A single arginine stands among the helical residues of this binding site, alongside a proline, a tyrosine and several leucines. The target is a transcriptional regulator HTH-type FeoC domain-containing protein from Psychromonas, possibly just one domain of it, and the binder is a nanobody of 113 residues.

Target sequence: MILKSIYEYLQQAGRVEESALLKHFHLRQAGLDALIAPLMRSGKVQKSVHQRGEQLPPIIYYSTTDKQQIPALTIV

Starting nanobody: DVQLVESGGGLVQPGGSLRLSCAASESAFRGDLMAWYRQGPGEQRELVAVIESRGFTDYADSVKGRFTISRDNAKNMVYLLMSNLRPEDTAVYYCNRFAEEPWGQGTQVTVSS

Predicted structure:
């Protein structure tokens, strides 16, 4: 079950960049979004957004909600 | 308080079918992701199926094509339809929110000829 595997990976790794999840699980963006959304809606996973200035896209991270928040990142 | 009551277990022959039911309190059910787990004799509890309020479902590979999870949000009910049952499906089945505690009493499913 891939949803369980993603959740357990985040539990062990802590905060994980979105691109790393895509690579590790061999997922396209839409595939990851479809799996992460129910985890976020159920309150199990949170999304953190790291702004890098106006010229660069933000970096997206995921963590389980039992992890301490990173103050320099925006929680979505 | 969180309350989950499983029912519908029993003794069934291989190839048979059962439908398990989970009555959840409103507070337990308000989590969007509900799950069925099972624990066989001397085994660790394993995740069998998940269902989310918007229709997302996923299954353990060992039960894909044989088990169907469903939910009735108006009644706070989750169901597990088990078809083509095998002796290795023998376990106590538990309903819960995904990755949450505590556990209910479960319902025993025994598949034996």
């Amino acid at each position: 079950m891939i949803l369980k595997s993603i959740y357990e990976y985040l539990q062990q790794a802590g905060r994980v960049e979105e691109s790393a999840l895509l690579k590790h699980f061999h997922l396209r963006q839409a595939g990851l979004d479809a799996l992460i959304a129910p985890l976020m809606r159920s309150g199990k996973v949170q999304k953190s957004v790291h702004q890098r200035g106006e010229q660069l896209p933000p970096i997206i991270y995921y963590s389980t909600t039992d992890k301490q928040q990173i103050p320099a990142l925006t929680i979505v | 308080d969180v309350q989950l009551v499983e029912s519908g277990g029993g003794l069934v022959q291989p190839g048979g079918s059962l439908r398990l039911s989970c009555a959840a309190s409103e507070s337990a059910f308000r989590g969007d992701l509900m799950a069925w787990y099972r624990q066989g004799p001397g085994e660790q509890r394993e995740l069998v199926a998940v269902i989310e309020s918007r229709g997302f479902t996923d299954y353990a590979d060992s039960v894909k094509g044989r088990f169907t999870i469903s939910r009735d949000n108006a009644k706070n009910m989750v169901y597990l339809l088990m078809s083509n049952l095998r002796p290795e499906d023998t376990a106590v089945y538990y309903c819960n929110r995904f990755a949450e505690e505590p556990w209910g009493q479960g319902t025993q499913v025994t598949v034996s000829s």

All structures and binding effects here are computed, not measured. Numbering runs sequentially along each chain rather than following an antibody scheme. Every substitution is made in the nanobody, on the best design so far, called the template.

At the start, the nanobody's CDR2 loop meets target Leu3, Leu35, Pro38 and Arg41, while CDR3 reaches Leu3, Tyr7, Leu39 and Lys44. CDR1 rests against target Ser42, and the framework against Met1 and Lys4.

## Acids at 33, 52 and 54

What is the verdict on leucine 33 to glutamate, glutamate 52 to aspartate and arginine 54 to aspartate? Strongly unfavorable: predicted binding falls, with no reliable pose. Acids might suit target Arg41, which pairs with the template's Glu52. But Leu33 lies near target Leu3, Pro38 and Leu39, where burying a charge could be costly.

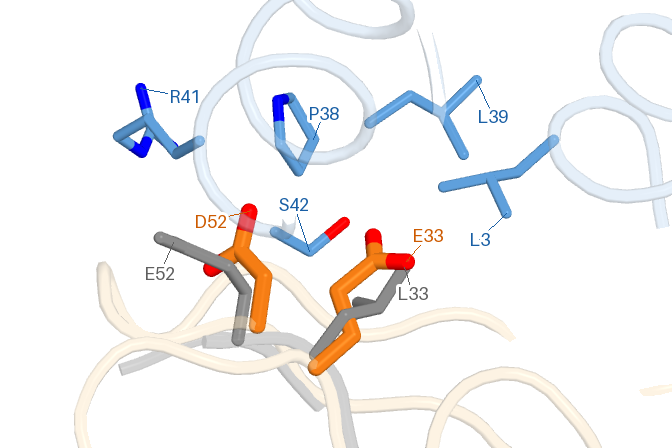
Positions 33 and 52 on the template's pose near target Pro38, Leu39 and Arg41, with old side chains gray, new ones orange and target residues blue. Only one of the repeated predictions is pictured each time, with dashes for its possible hydrogen bonds; a bond that most other predictions lack is treated as absent in the text.

## Lysine and two rings

How would leucine 33 to lysine, glutamate 52 to tryptophan and arginine 54 to tyrosine change the interaction? They are predicted to weaken it greatly, leaving the placement uncertain. Tryptophan cannot keep the salt bridge to target Arg41, and lysine brings charge to a greasy patch. Either could be responsible.

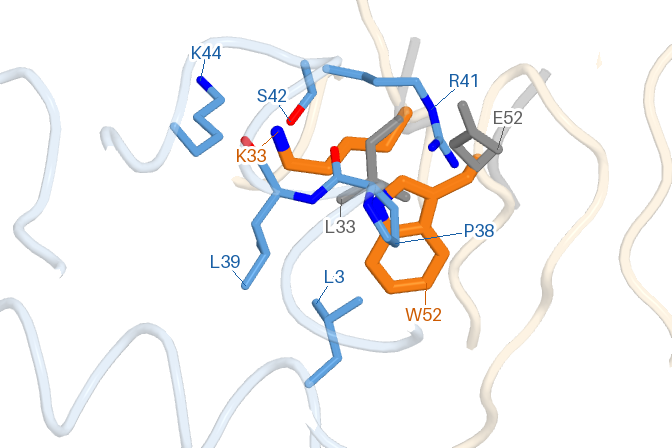
Trp52 and Lys33 on the template's pose, near target Pro38, Leu39 and Arg41.

## Leucines at 32 and 98

Should aspartate 32 to leucine with phenylalanine 98 to leucine bind worse than the template? Yes, far worse by prediction, and no dependable complex forms. Asp32 rests on target Ser42, while Phe98 lies against Leu3, Tyr7 and Leu39. Leucine is hydrophobic too, but may not fill the space of a flat ring.

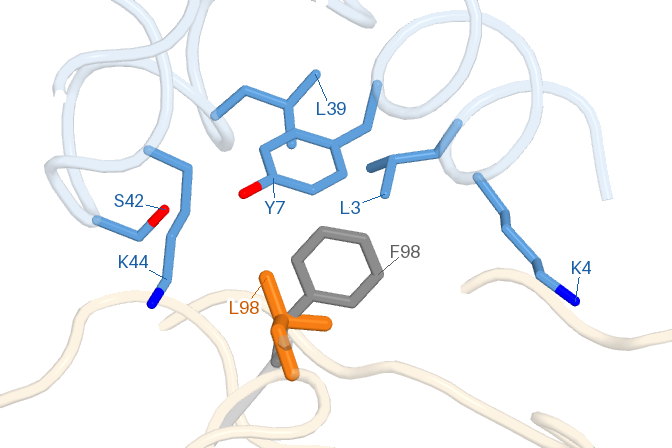
Phenylalanine 98 to leucine on the template's pose, near target Leu3, Tyr7 and Leu39.

## Two phenylalanines

How do phenylalanine 56 to isoleucine and phenylalanine 98 to tyrosine fare? Very poorly: predicted binding is much weaker and the pose unresolved. Phe56 covers target Leu3, Leu35 and Pro38, which isoleucine may do less fully. Tyrosine keeps the ring at 98 but adds a hydroxyl needing room and a partner.

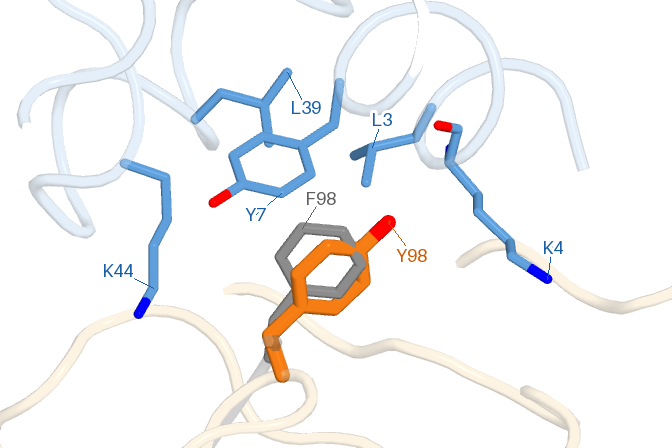
Phenylalanine 98 to tyrosine on the template's pose, near target Leu3, Tyr7 and Leu39.

## Neighbors in CDR1

What would aspartate 32 to serine and leucine 33 to isoleucine do? They would strengthen predicted binding, and this design becomes the template. Ser32 eases away from target Ser42, while Ile33 settles against Leu39 and Ser42, which leucine only grazed. The nanobody's Asp58 gains a hydrogen bond to the backbone of target Ile2, though Phe98 loses Leu39. Closer packing or shedding the acid could explain the gain.

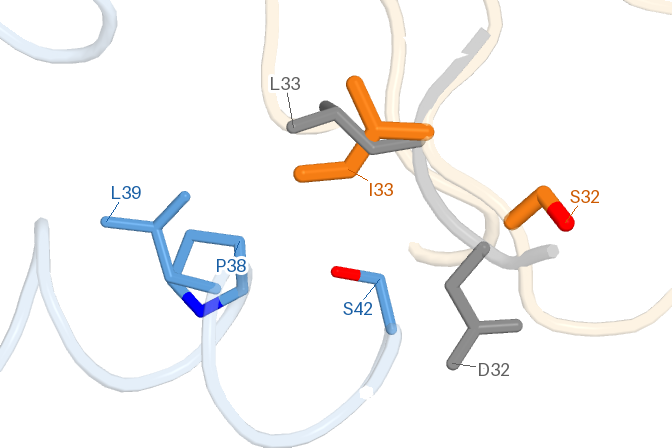
Ser32 and Ile33 near target Pro38, Leu39 and Ser42, with the old binder laid onto the new pose.

## Positions 52 and 99

Would glutamate 52 to aspartate with alanine 99 to tryptophan weaken binding? No, it is predicted to bind better, and both substitutions carry forward. Asp52 keeps the contact with target Pro38 and the salt bridge to Arg41. Where alanine met only target Tyr7, tryptophan's broad ring reaches Lys4, Tyr7, Glu8 and Ile75.

The pose shifts: Ile33 gains target Pro38, framework Gln44 gains Thr74 and Val76, and Phe98 leaves Leu3. The added tryptophan surface is a plausible cause, though it is not tested alone.

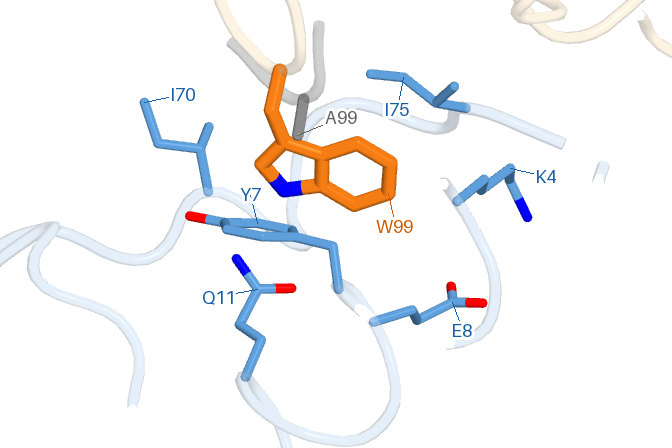
Alanine 99 to tryptophan among target Lys4, Tyr7, Glu8, Gln11 and Ile75.

## Across the three loops

What is the verdict on glycine 31 to glutamate, phenylalanine 56 to tyrosine and glutamate 100 to glycine? Much weaker predicted binding, without a trustworthy pose. Gly100 cannot form the salt bridge to target Lys44, and Tyr56 adds a hydroxyl near a nonpolar surface. Glu31 may also crowd a spot where glycine skims target Arg41 and Ser42.

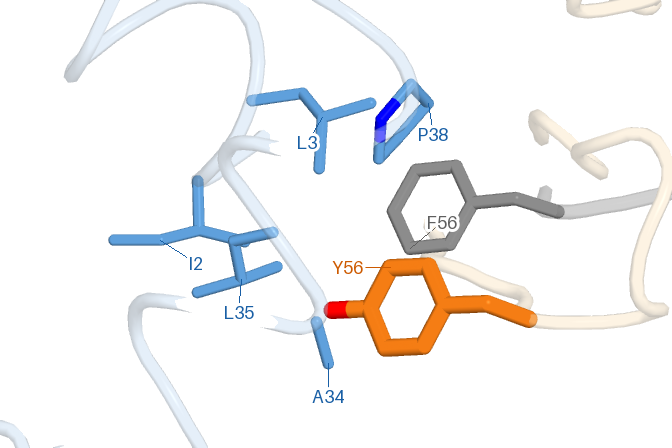
Phenylalanine 56 to tyrosine beside target Leu3, Leu35 and Pro38.

## Either side of the target's proline

How would isoleucine 33 to lysine and phenylalanine 56 to leucine affect the interaction? They would weaken it sharply in the model, which finds no settled pose. Both original side chains touch target Pro38, so a charge at one and a smaller side chain at the other may undo the same hydrophobic patch.

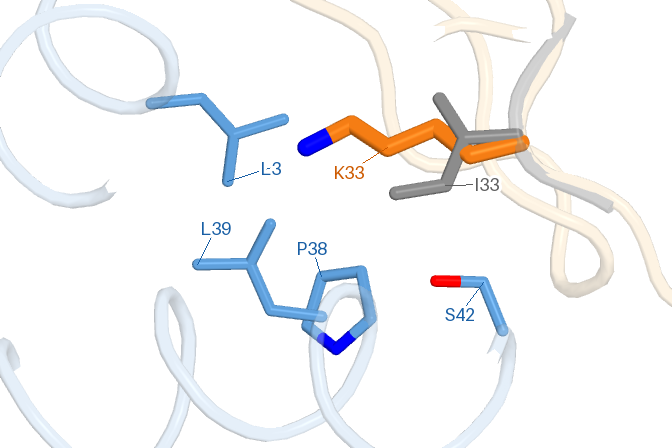
Isoleucine 33 to lysine on the template's pose, near target Pro38, Leu39 and Ser42.

## Proline, glutamine and valine

Should glycine 31 to proline, aspartate 52 to glutamine and phenylalanine 56 to valine bind worse? Yes, far worse is expected, and the docking is uncertain. Neutral glutamine cannot form a salt bridge with target Arg41, valine offers Leu35 and Pro38 less surface, and proline restricts the CDR1 backbone.

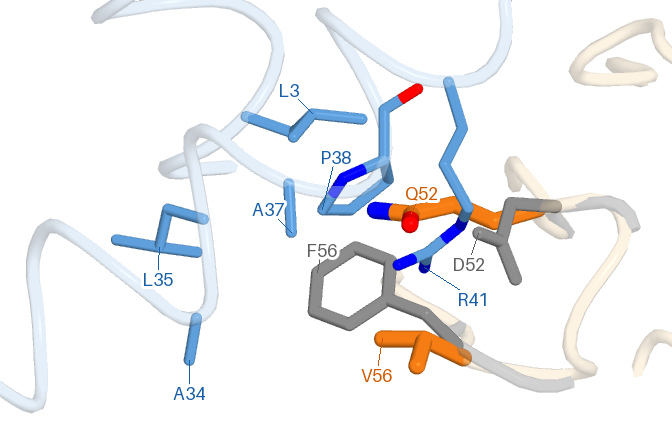
Gln52 and Val56 on the template's pose, near target Leu35, Pro38 and Arg41.

## Positions 54 and 98

Where do arginine 54 to phenylalanine and phenylalanine 98 to glycine leave binding? Far weaker by prediction, with no convincing complex. Replacing Arg54 removes a positive charge beside target Arg41, which might help. Glycine, however, removes the whole ring that now lies against target Lys4, Tyr7 and Leu39, probably a greater cost.

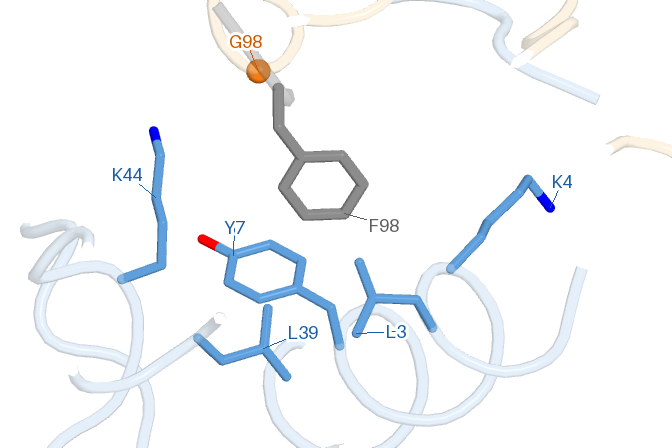
Phenylalanine 98 to glycine on the template's pose, near target Lys4, Tyr7 and Leu39.

## Polar residues at 32 and 56

What would serine 32 to threonine and phenylalanine 56 to asparagine do? They would greatly reduce predicted binding and leave the pose undefined. Ser32 only brushes target Ser42, so suspicion falls on Asn56, whose small polar amide is a poor match for target Leu3, Leu35 and Pro38.

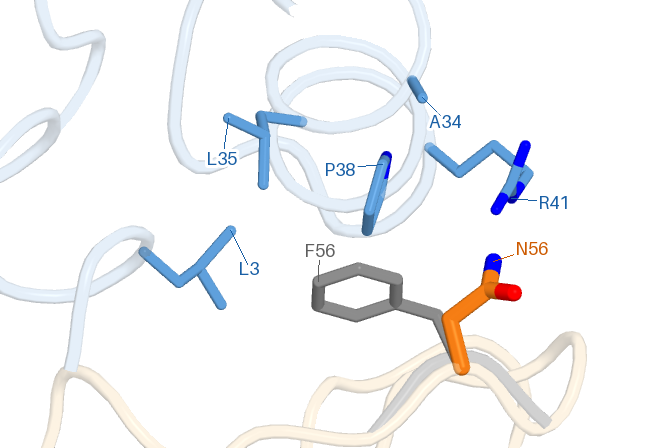
Phenylalanine 56 to asparagine on the template's pose, near target Leu3, Leu35 and Pro38.

## Branched side chains in CDR2

Would serine 53 to threonine with tyrosine 59 to isoleucine bind worse than the template? Yes, far worse in the model, with no reliable placement. Ser53 hardly meets target Arg41, and Tyr59 hardly meets Met1, so the contacts do not explain this result.

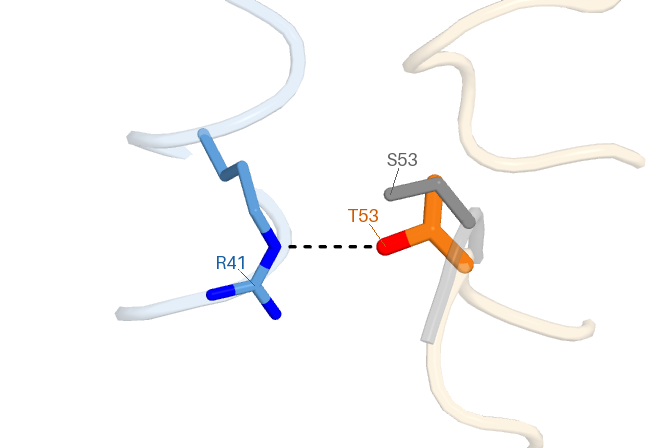
Serine 53 to threonine beside target Arg41.

## Positions 33 and 59

What is the verdict on isoleucine 33 to leucine and tyrosine 59 to valine? Indifferent: predicted binding stays about the same, and the template stands. Leu33 sits more loosely against target Pro38, Leu39 and Ser42, and Val59 still only skirts Met1. Asp58 loses its hydrogen bonds to the backbone of target Ile2 and Leu3, while Phe98 trades Lys4 for Leu3. Either leucine or isoleucine appears acceptable at 33.

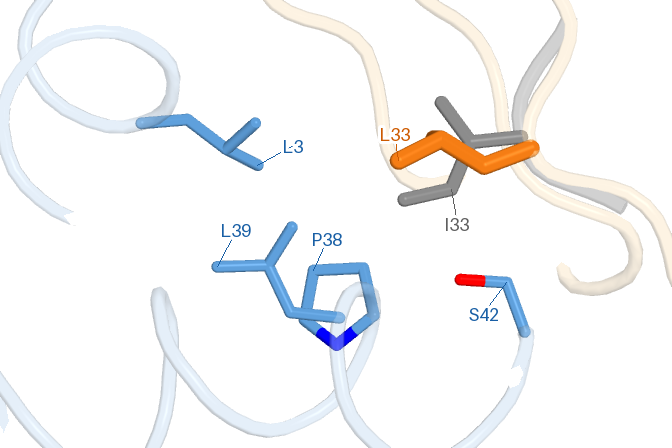
Isoleucine 33 to leucine near target Leu3, Pro38, Leu39 and Ser42.

## Positions 52 and 56

How would aspartate 52 to glutamine and phenylalanine 56 to isoleucine change the interaction? They are expected to weaken it severely, and no clear pose emerges. The design gives up both an acid for target Arg41 and the ring over Leu3, Leu35 and Pro38, so their separate costs remain unknown.

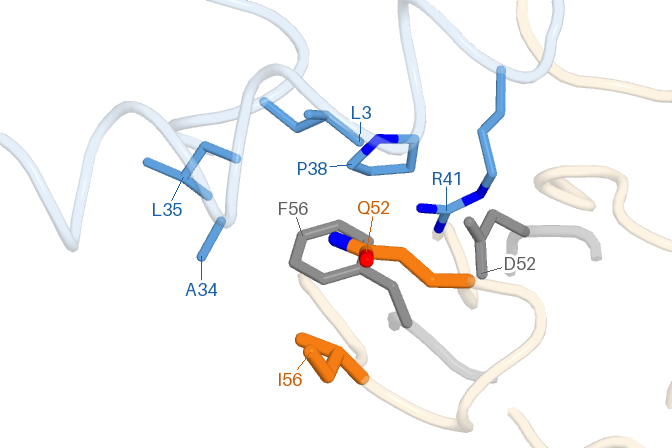
Gln52 and Ile56 beside target Leu3, Leu35, Pro38 and Arg41.

## Positions 28, 53 and 59

Should alanine 28 to isoleucine, serine 53 to aspartate and tyrosine 59 to phenylalanine bind worse? No, predicted binding improves, and all three enter the template. Asp53 forms a salt bridge with target Arg41, which serine scarcely reached. Position 28 has no steady target contact before or after, and 59 still just grazes Met1. The new charge pair is the likeliest explanation, though it is not isolated.

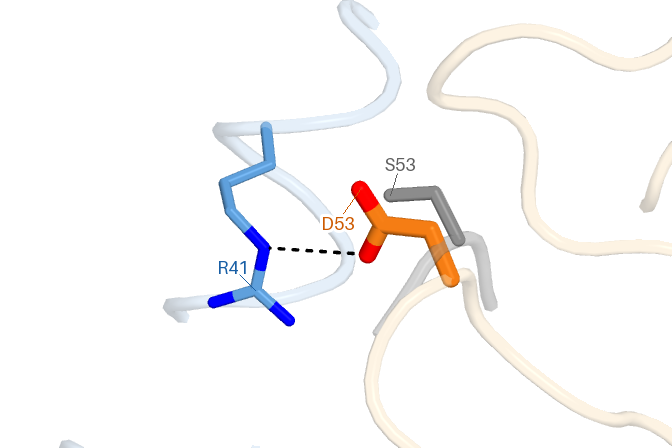
Serine 53 to aspartate beside target Arg41.

## Around the target's arginine

How do glycine 31 to arginine, aspartate 53 to serine and arginine 54 to valine fare? Unfavorably: predicted binding is weaker, so the template stays. Ser53 gives up its salt bridge to target Arg41, while Val54 keeps the packing there without the like charge. Arg31 hydrogen-bonds to the backbone of Arg41 but brings positive charge close again. Added packing of Glu100 on target Lys44 does not make up the difference.

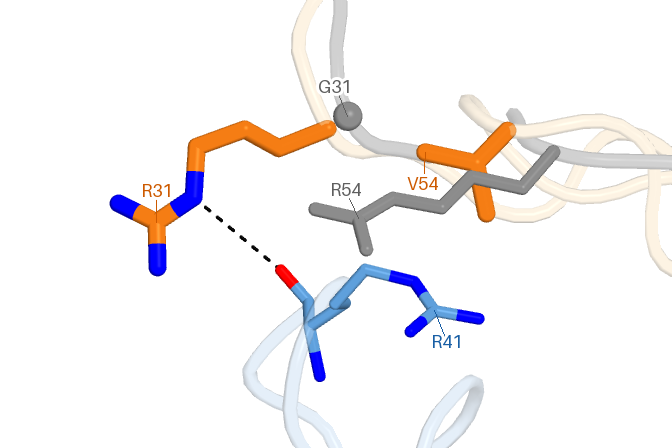
Arginine 54 to valine and glycine 31 to arginine around target Arg41.

## Near the target's N-terminus

What would aspartate 58 to isoleucine, phenylalanine 59 to tryptophan and proline 102 to isoleucine do? They would weaken predicted binding drastically, leaving no credible pose. Asp58 lies against target Met1 and hydrogen-bonds to the backbone of Ile2 and Leu3, which isoleucine's side chain cannot do. Phe59 and Pro102 only skim target Met1 and Leu73, respectively, but their replacements could disturb the loops.

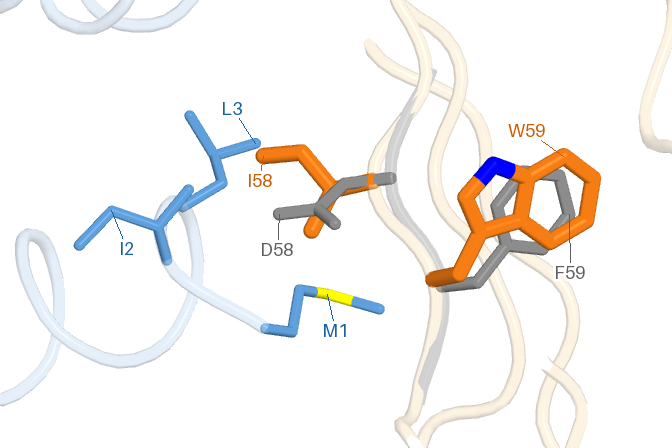
Ile58 and Trp59 on the template's pose, near target Met1, Ile2 and Leu3.

## Glutamate, glycine and histidine

Would aspartate 53 to glutamate, arginine 54 to glycine and phenylalanine 98 to histidine bind worse? Yes, far worse by prediction, with the placement in doubt. Glu53 keeps the charge but lengthens the reach, and Gly54 has no side chain to lay against target Arg41. Histidine's smaller, polar ring may suit target Tyr7 and Leu39 poorly.

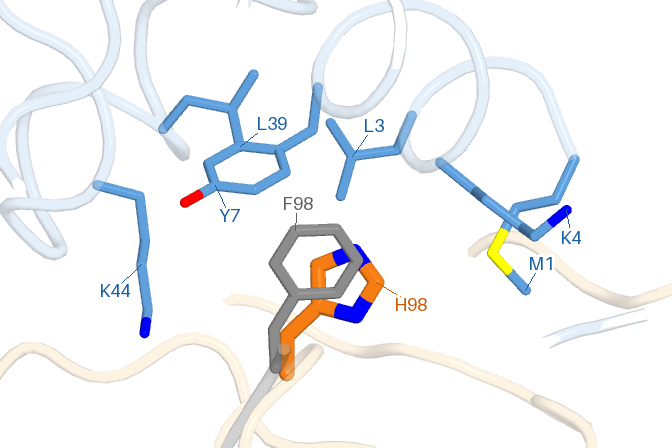
Phenylalanine 98 to histidine on the template's pose, near target Tyr7, Leu39 and Lys44.

## Positions 53 and 54

What is the verdict on aspartate 53 to serine and arginine 54 to valine? No real change in predicted binding, so the template is kept. Position 53 loses its salt bridge to target Arg41, Val54 preserves the packing, and Asp58 adds contact with target Leu3. Removing an attraction and a repulsion together may roughly cancel. The earlier, weaker design differs from this one only by Arg31, which points to that arginine as the liability.

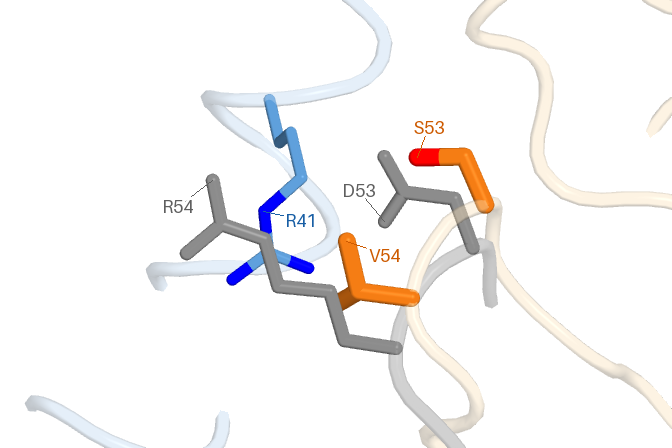
Arginine 54 to valine and aspartate 53 to serine beside target Arg41.

## What this target wants

The best design overall carries Ile28, Ser32, Ile33, Asp52, Asp53, Phe59 and Trp99. It is predicted to bind far better than the start, with moderate confidence in the modelled interface.

Final nanobody: DVQLVESGGGLVQPGGSLRLSCAASESIFRGSIMAWYRQGPGEQRELVAVIDDRGFTDFADSVKGRFTISRDNAKNMVYLLMSNLRPEDTAVYYCNRFWEEPWGQGTQVTVSS

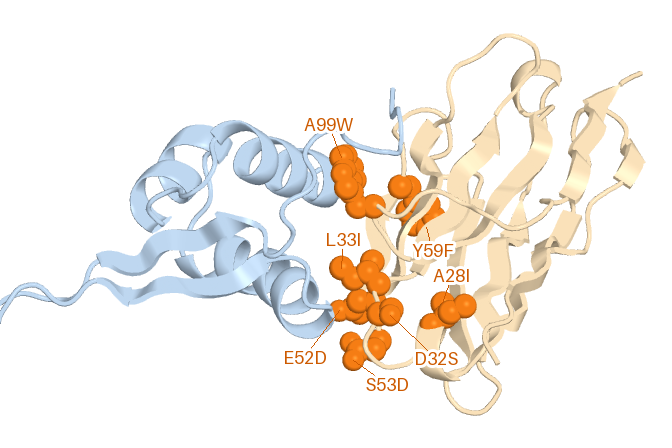
The whole final complex, with the target pale blue, the nanobody pale orange and side chains that differ from the start as orange spheres.

The predictions favor a hydrophobic center: Phe56 over target Leu3, Leu35 and Pro38, Phe98 against Tyr7 and Leu39, and isoleucine or leucine at 33. Beside it they favor a large ring at 99, where tryptophan spans target Lys4, Tyr7, Glu8 and Ile75 and, in the final model, hydrogen-bonds to Gln11. Framework residues 37 and 44 to 47 extend the interface along the target's tail, Leu73 to Val76.

Around this center, the favored designs use acids: Asp52 and Asp53 for target Arg41, Glu100 for Lys44, and Asp58 for the backbone of Ile2 and Leu3. Asp53 appears dispensable when Arg54 becomes valine.

The predictions argue against arginine at 31, a charge at 33, losing the acid at 52, and replacing either Phe56 or Phe98. Every design that alters one of those rings fares far worse, even with tyrosine, though each also carries other substitutions, so the case rests on repetition rather than an isolated test.